User: The target is a Bacteroidota 3-hydroxyacyl-[acyl-carrier-protein] dehydratase, or one domain of it: MELLNNFYKIINLYETESDKLLALVKIDKFHPIFKGHFPNHPVTPGVCTMQIIKELSEKWAGESLILKTARNVKFMAIINPELNEDVEFELQLEPVNDNEFSVKSTVSIENNPALKFSGIFQKV

The starting binder is a nanobody: QVQLVESGGGVVQPGRSLRLSCAASGFLVRIFAVGWYRQAPGKQRELVAYIRGSGGETRYADSVKGRFTISRDNSKNTMYLQMNSLKPEDTAVYYCARVGLGIELIGYWGQGTQVTVSS

Here is the predicted structure of the unmutated complex.
């Protein structure tokens, strides 16, 4: 199930030998959210970035998920879509049990980390 | 490494049955949603049936409802497609795959298994 919306588009998606999911994502710099966040200085909201991590995890699992536990969230850089539309998502995903998946994710622009996340998703 | 290997295809007459098998390794079929896709000559690949990892709910394309049954054997980590009352329009290469990743994942598809329904 692909969850493309007005905010972003998946350009490439593949799974590596070490069970990492890699996605190249293009953020729509013309999305109305950037008029309010912030005029002439667009900043991708961290919650939107975490929503993308969730939606990529859902594609990997083939099921709807909800965030059960956020263990670590580290905001390391601003993602300005006017400067960098292309955002790299790396997800390390593995089952913890039949209903839960562990995720570790690094979100990067031009190979520089912008957000690191770890947590547990649960099947809905 | 995730692998799905299809088998059980063949040439059959209209009205007959085939059972396809999909052996999975590198992941558990009881955890992930898995499905059968098919691609007829000159057509795009389409989802035929899938089974949810959680709870085992099944879904079918309208063209195969009532004729095809998807199932799995978790102890063998294997998924099956029972195809009854086969028609010439069911002729295609059949692929099994994890649902949700297929259309965008490079290297996602295996070799498939050919099903040919003809007189």

Where is the site?

Expert: It covers the target's helix end and loop from Glu58 to Ser64, plus strands and loops around Leu13, Pro95, Phe101 and Lys123. Numbering is sequential along each chain, not by an antibody scheme. All structures and binding effects here are computed, not measured.

User: Does changing phenylalanine 32 to histidine weaken the binder?

Expert: Yes, it is predicted to be weaker, so the starting design remains the parent, the best so far. Neither version of this CDR1 residue yields a reliable pose, so contacts cannot explain the difference.

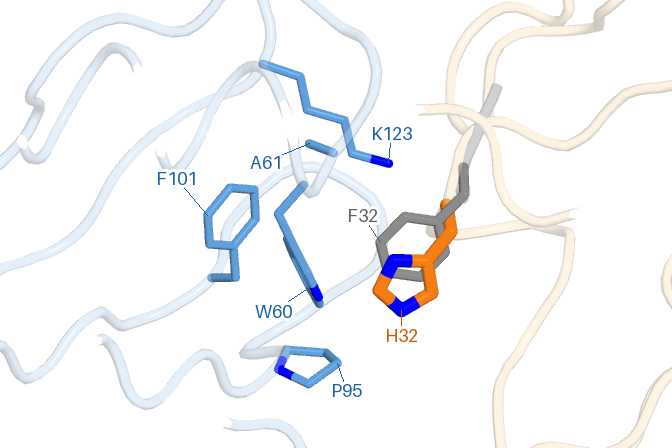
Phenylalanine 32 to histidine, with the old side chain gray, the new one orange and target residues, including Trp60 and Phe101, blue. These views use one predicted model apiece and draw its polar contacts as dashes; a bond that most other predictions lack is treated as absent in the text.

User: Is glycine 100 to arginine likely to harm binding?

Expert: No, it is predicted to help, and the edit is kept. The previously unsettled binder now adopts a pose, with Arg100 in CDR3 forming a salt bridge to target Glu15 and resting against target Trp60. Its long, positive side chain plausibly supplies an anchor that glycine cannot.

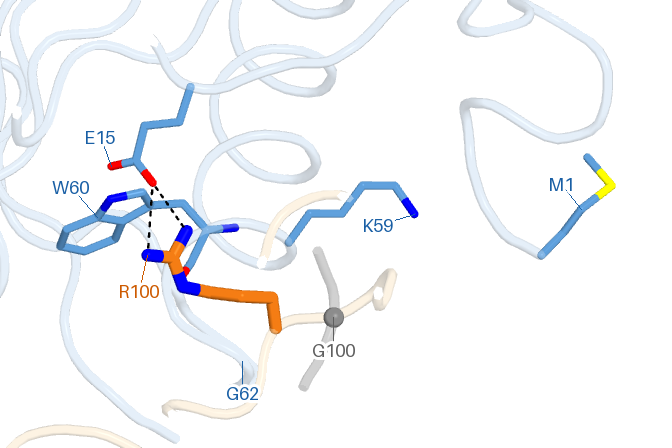
Glycine 100 to arginine, with target Glu15 and Trp60.

User: Is complex formation favored or disfavored by glycine 53 to serine plus leucine 101 to tryptophan?

Expert: Favored, in the prediction, and both carry forward. In CDR2, Ser53 keeps the backbone hydrogen bond to target Glu63 and adds bonds to target Glu63 and Lys123. In CDR3, Trp101 retains leucine's backbone bond to target Lys59 and its packing on Lys59 and Gly62, though not Glu58. Either edit could account for the gain.

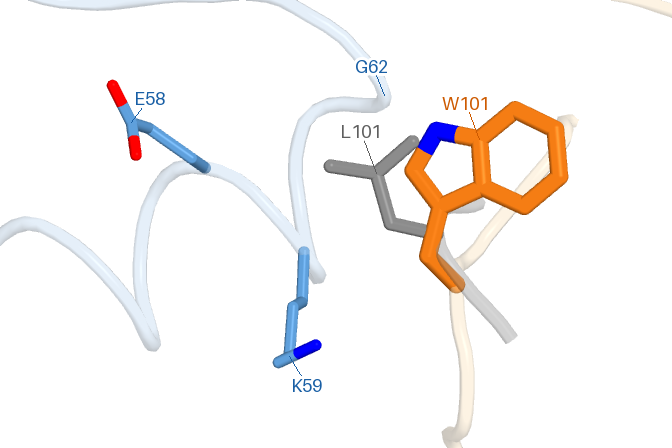
Leucine 101 to tryptophan, with target Glu58, Lys59 and Gly62.

User: If phenylalanine 32 to isoleucine and tryptophan 101 to tyrosine were the only differences from the parent, would binding remain the same?

Expert: No, predicted binding falls sharply. In the parent, Phe32 lies against target Trp60, Pro95 and Phe101, while binder Trp101 covers target Lys59 and Gly62. The variant has no dependable pose. Either smaller side chain may fit its patch poorly.

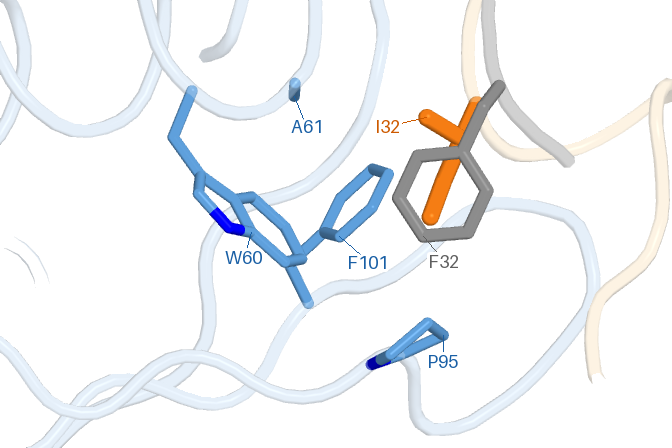
Phenylalanine 32 to isoleucine, with target Trp60, Pro95 and Phe101.

User: Is the binder worse than the parent after alanine 33 to tyrosine?

Expert: Yes, it is predicted to bind far worse. Ala33 in CDR1 sits against target Gly62, and with tyrosine no convincing pose emerges. There is probably too little room for a large ring so near the target backbone.

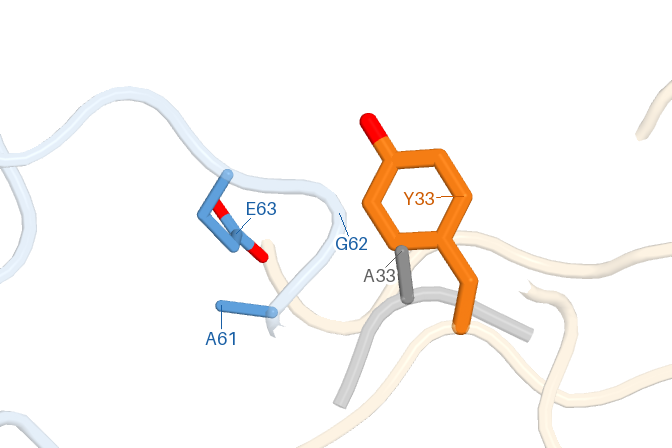
Alanine 33 to tyrosine, with target Ala61, Gly62 and Glu63.

User: Does phenylalanine 32 to serine with arginine 52 to serine improve binding?

Expert: No, modelled binding is much worse, and the pose becomes uncertain. The edits remove the ring that meets target Trp60 and the CDR2 arginine that pairs with target Glu63 and bonds to the backbone of target Val124. Either loss could be responsible.

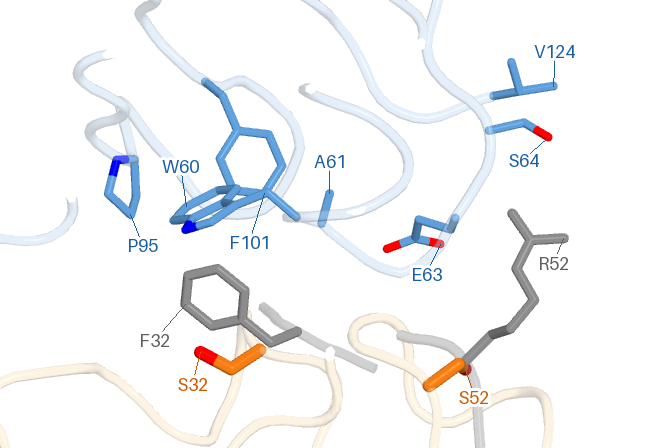
Phenylalanine 32 and arginine 52 to serine, with target Trp60, Glu63, Phe101 and Val124.

User: Do arginine 98 to leucine and arginine 100 to asparagine weaken the binder?

Expert: Yes, it is predicted to be far weaker, with no settled placement. The parent's Arg98, in CDR3, lies against target Trp60 and hydrogen-bonds to its backbone, while its Arg100 pairs with target Glu15. Leucine's side chain cannot donate that bond, and asparagine lacks the charge.

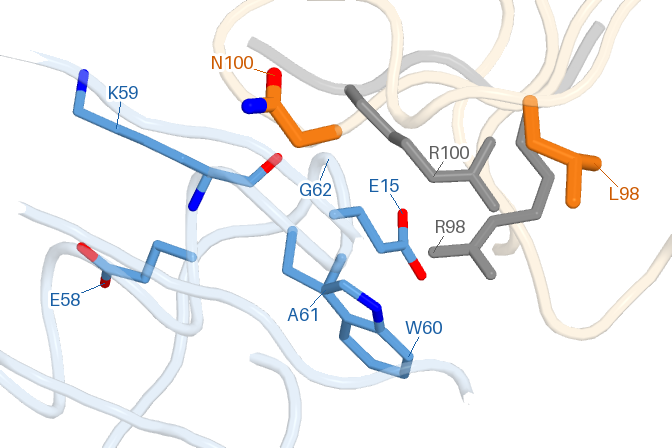
Arginine 98 to leucine and arginine 100 to asparagine, overlaid on the parent's pose, with target Glu15 and Trp60.

User: Is arginine 98 to phenylalanine likely to be harmful?

Expert: Yes, the predicted harm is large, and no reliable pose remains. A ring could in principle pack against target Trp60, but cannot replace arginine's hydrogen bond, suggesting that the polar contact matters.

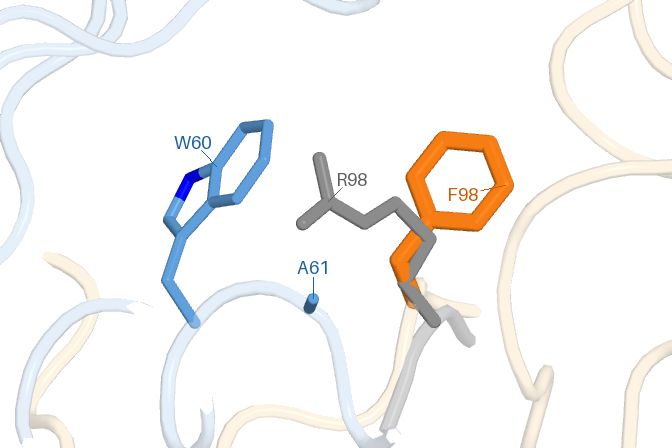
Arginine 98 to phenylalanine, with target Trp60 and Ala61.

User: Do alanine 33 to proline and tyrosine 108 to arginine favor or disfavor the complex?

Expert: They are predicted to favor it, giving a new parent. Compact Pro33 extends alanine's contact with target Gly62 to Ala61 and Glu63. In CDR3, Tyr108 has no lasting contact, whereas Arg108 forms a salt bridge with target Asp19 and bonds to the backbone of target Thr16. This round cannot divide the credit.

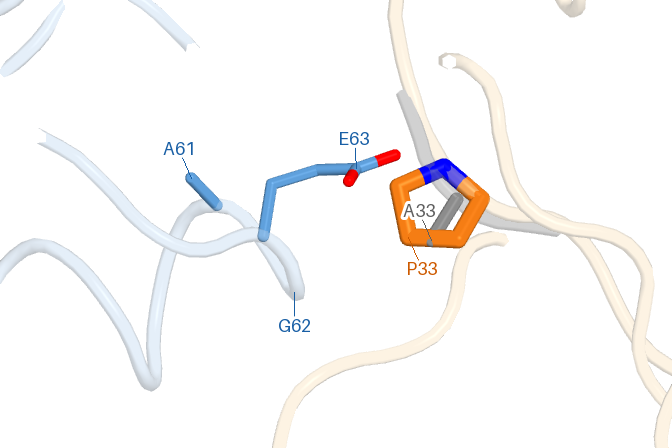
Alanine 33 to proline, with target Ala61, Gly62 and Glu63.

User: With arginine 98 to leucine as the only difference, would binding remain the same?

Expert: No, computed binding drops steeply, and the binder loses its defined pose even with Arg100 intact. Like phenylalanine, leucine lacks a side-chain donor for the backbone of target Trp60, a likely reason for both results.

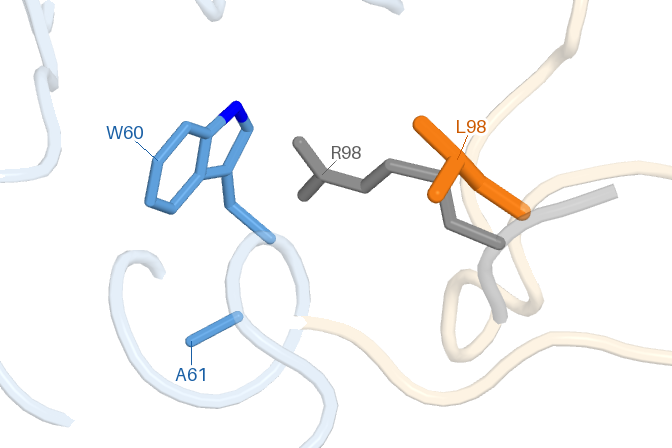
Arginine 98 to leucine, with target Trp60 and Ala61.

User: Is the binder worse after valine 99 to tryptophan and glutamate 104 to tryptophan?

Expert: Yes, it is predicted to bind worse. In CDR3, Val99 only grazes the target, and Trp99 gains packing on target Gly62. But Trp104 loses glutamate's backbone bond to target Leu13 and its contact with target Tyr14. Neighboring binder residues lose contacts too, so the added bulk may distort the loop.

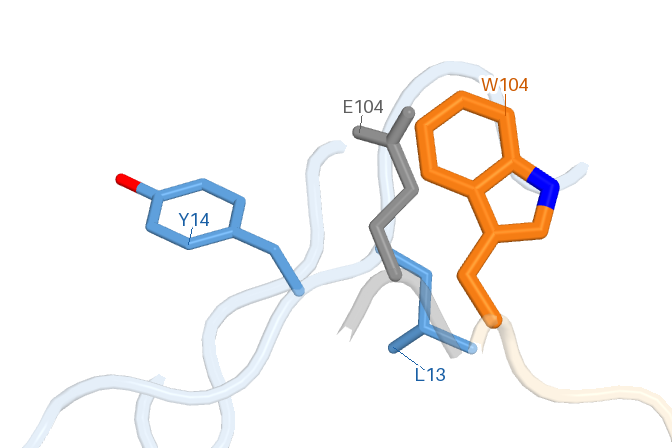
Glutamate 104 to tryptophan, with target Leu13 and Tyr14.

User: Does isoleucine 31 to leucine with arginine 108 to tyrosine improve binding?

Expert: No, the prediction is roughly neutral, and the parent stays. Leu31 in CDR1 keeps isoleucine's contacts with target Pro95, Asp98 and Lys123 but loses target Phe101. Tyr108 gives up the links to target Thr16 and Asp19. The pose shifts, and new contacts from binder Arg52 and Trp101 may compensate.

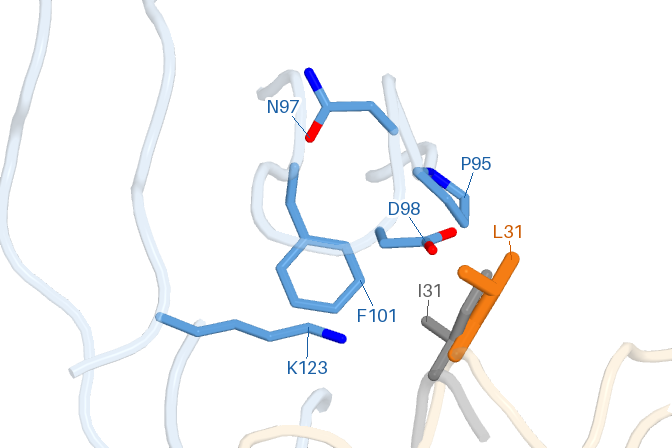
Isoleucine 31 to leucine, with target Pro95, Asp98, Phe101 and Lys123.

User: Do arginine 98 to asparagine and tryptophan 101 to aspartate weaken the binder?

Expert: Yes, predicted binding is far weaker, with no trustworthy pose. Asparagine may be too short to reach the backbone of target Trp60. Aspartate removes the broad ring covering target Lys59 and Gly62 and may be repelled by target Glu58.

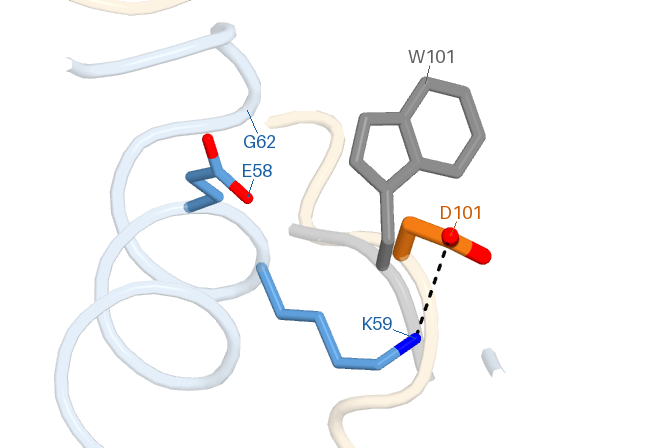
Tryptophan 101 to aspartate, with target Glu58, Lys59 and Gly62.

User: Is serine 53 to leucine likely to be harmful?

Expert: Yes, it is predicted to hurt binding. Leu53 keeps the backbone bond to target Glu63 and packs against it, but loses serine's other bonds to target Glu63 and Lys123. Binder Arg52 also loses its salt bridge. A small hydroxyl seems better suited to this charged spot.

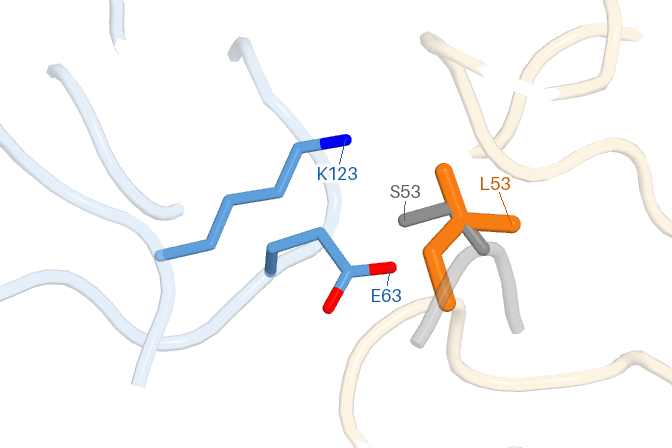
Serine 53 to leucine, with target Glu63 and Lys123.

User: Is complex formation favored or disfavored by isoleucine 31 to valine with serine 54 to glutamate?

Expert: Disfavored, as modelled. The shorter Val31 no longer reaches target Pro95. Glu54 in CDR2 loses serine's backbone bond to target Glu63, and binder Arg52 again loses its salt bridge. Repulsion between the glutamates may contribute, though neither edit is isolated.

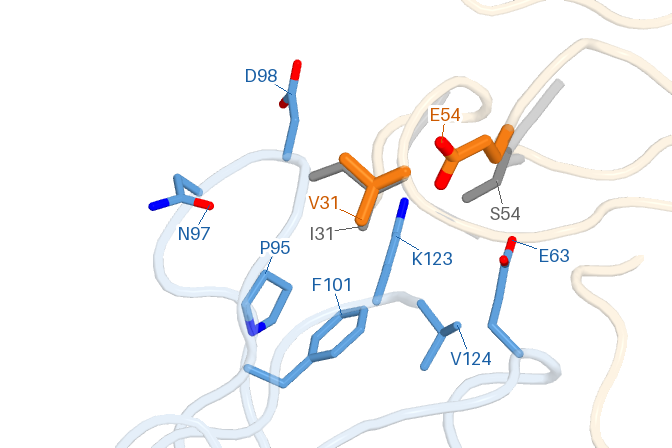
Isoleucine 31 to valine and serine 54 to glutamate, with target Glu63, Pro95 and Lys123.

User: If only glycine 102 to alanine set it apart from the parent, would binding remain the same?

Expert: No, it is predicted to increase, and the edit is kept. Gly102 in CDR3 merely brushes target Leu13, whereas Ala102 rests on target Lys59. Binder Trp101 gains packing on target Glu58 and Glu63, although some contacts elsewhere disappear. The methyl group may fill a gap or steady the loop.

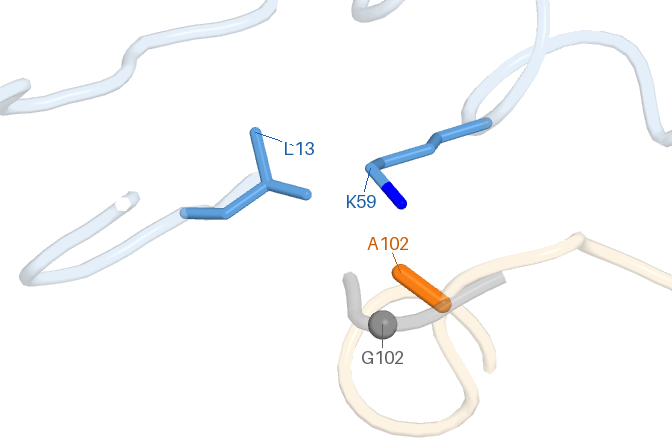
Glycine 102 to alanine, with target Leu13 and Lys59.

User: Which design is best overall?

Expert: The one carrying Pro33, Ser53, Arg100, Trp101, Ala102 and Arg108. It is predicted to bind far better than the start, with moderate confidence in its interface: QVQLVESGGGVVQPGRSLRLSCAASGFLVRIFPVGWYRQAPGKQRELVAYIRSSGGETRYADSVKGRFTISRDNSKNTMYLQMNSLKPEDTAVYYCARVRWAIELIGRWGQGTQVTVSS

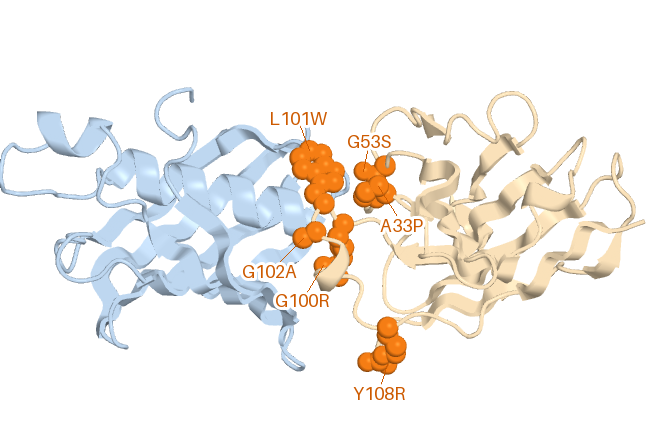
The whole complex, with the target pale blue, the binder pale orange and side chains that differ from the start as orange spheres.

User: What does this target want from a binder?

Expert: The predictions favor hydrogen bonds to its helix end, flanked by packing and complementary charges. The clearest case is binder Arg98, which bonds to the backbone of target Trp60. Binder Arg100 pairs with target Glu15, small polar Ser53 bridges target Glu63 and Lys123, and Ala102 offers a methyl to target Lys59.

Paired edits give less direct support to aromatic Phe32 against target Trp60, Pro95 and Phe101, compact Pro33 by target Gly62, positive Arg52 at target Glu63, and broad Trp101 across the helix end. Binder Arg108 appears less essential.

In the binder, the predictions argue against hydrophobic replacements at 98 or 53 and a large ring at 33. More tentatively, they disfavor acidic residues at 54 or 101 and tryptophans at both 99 and 104.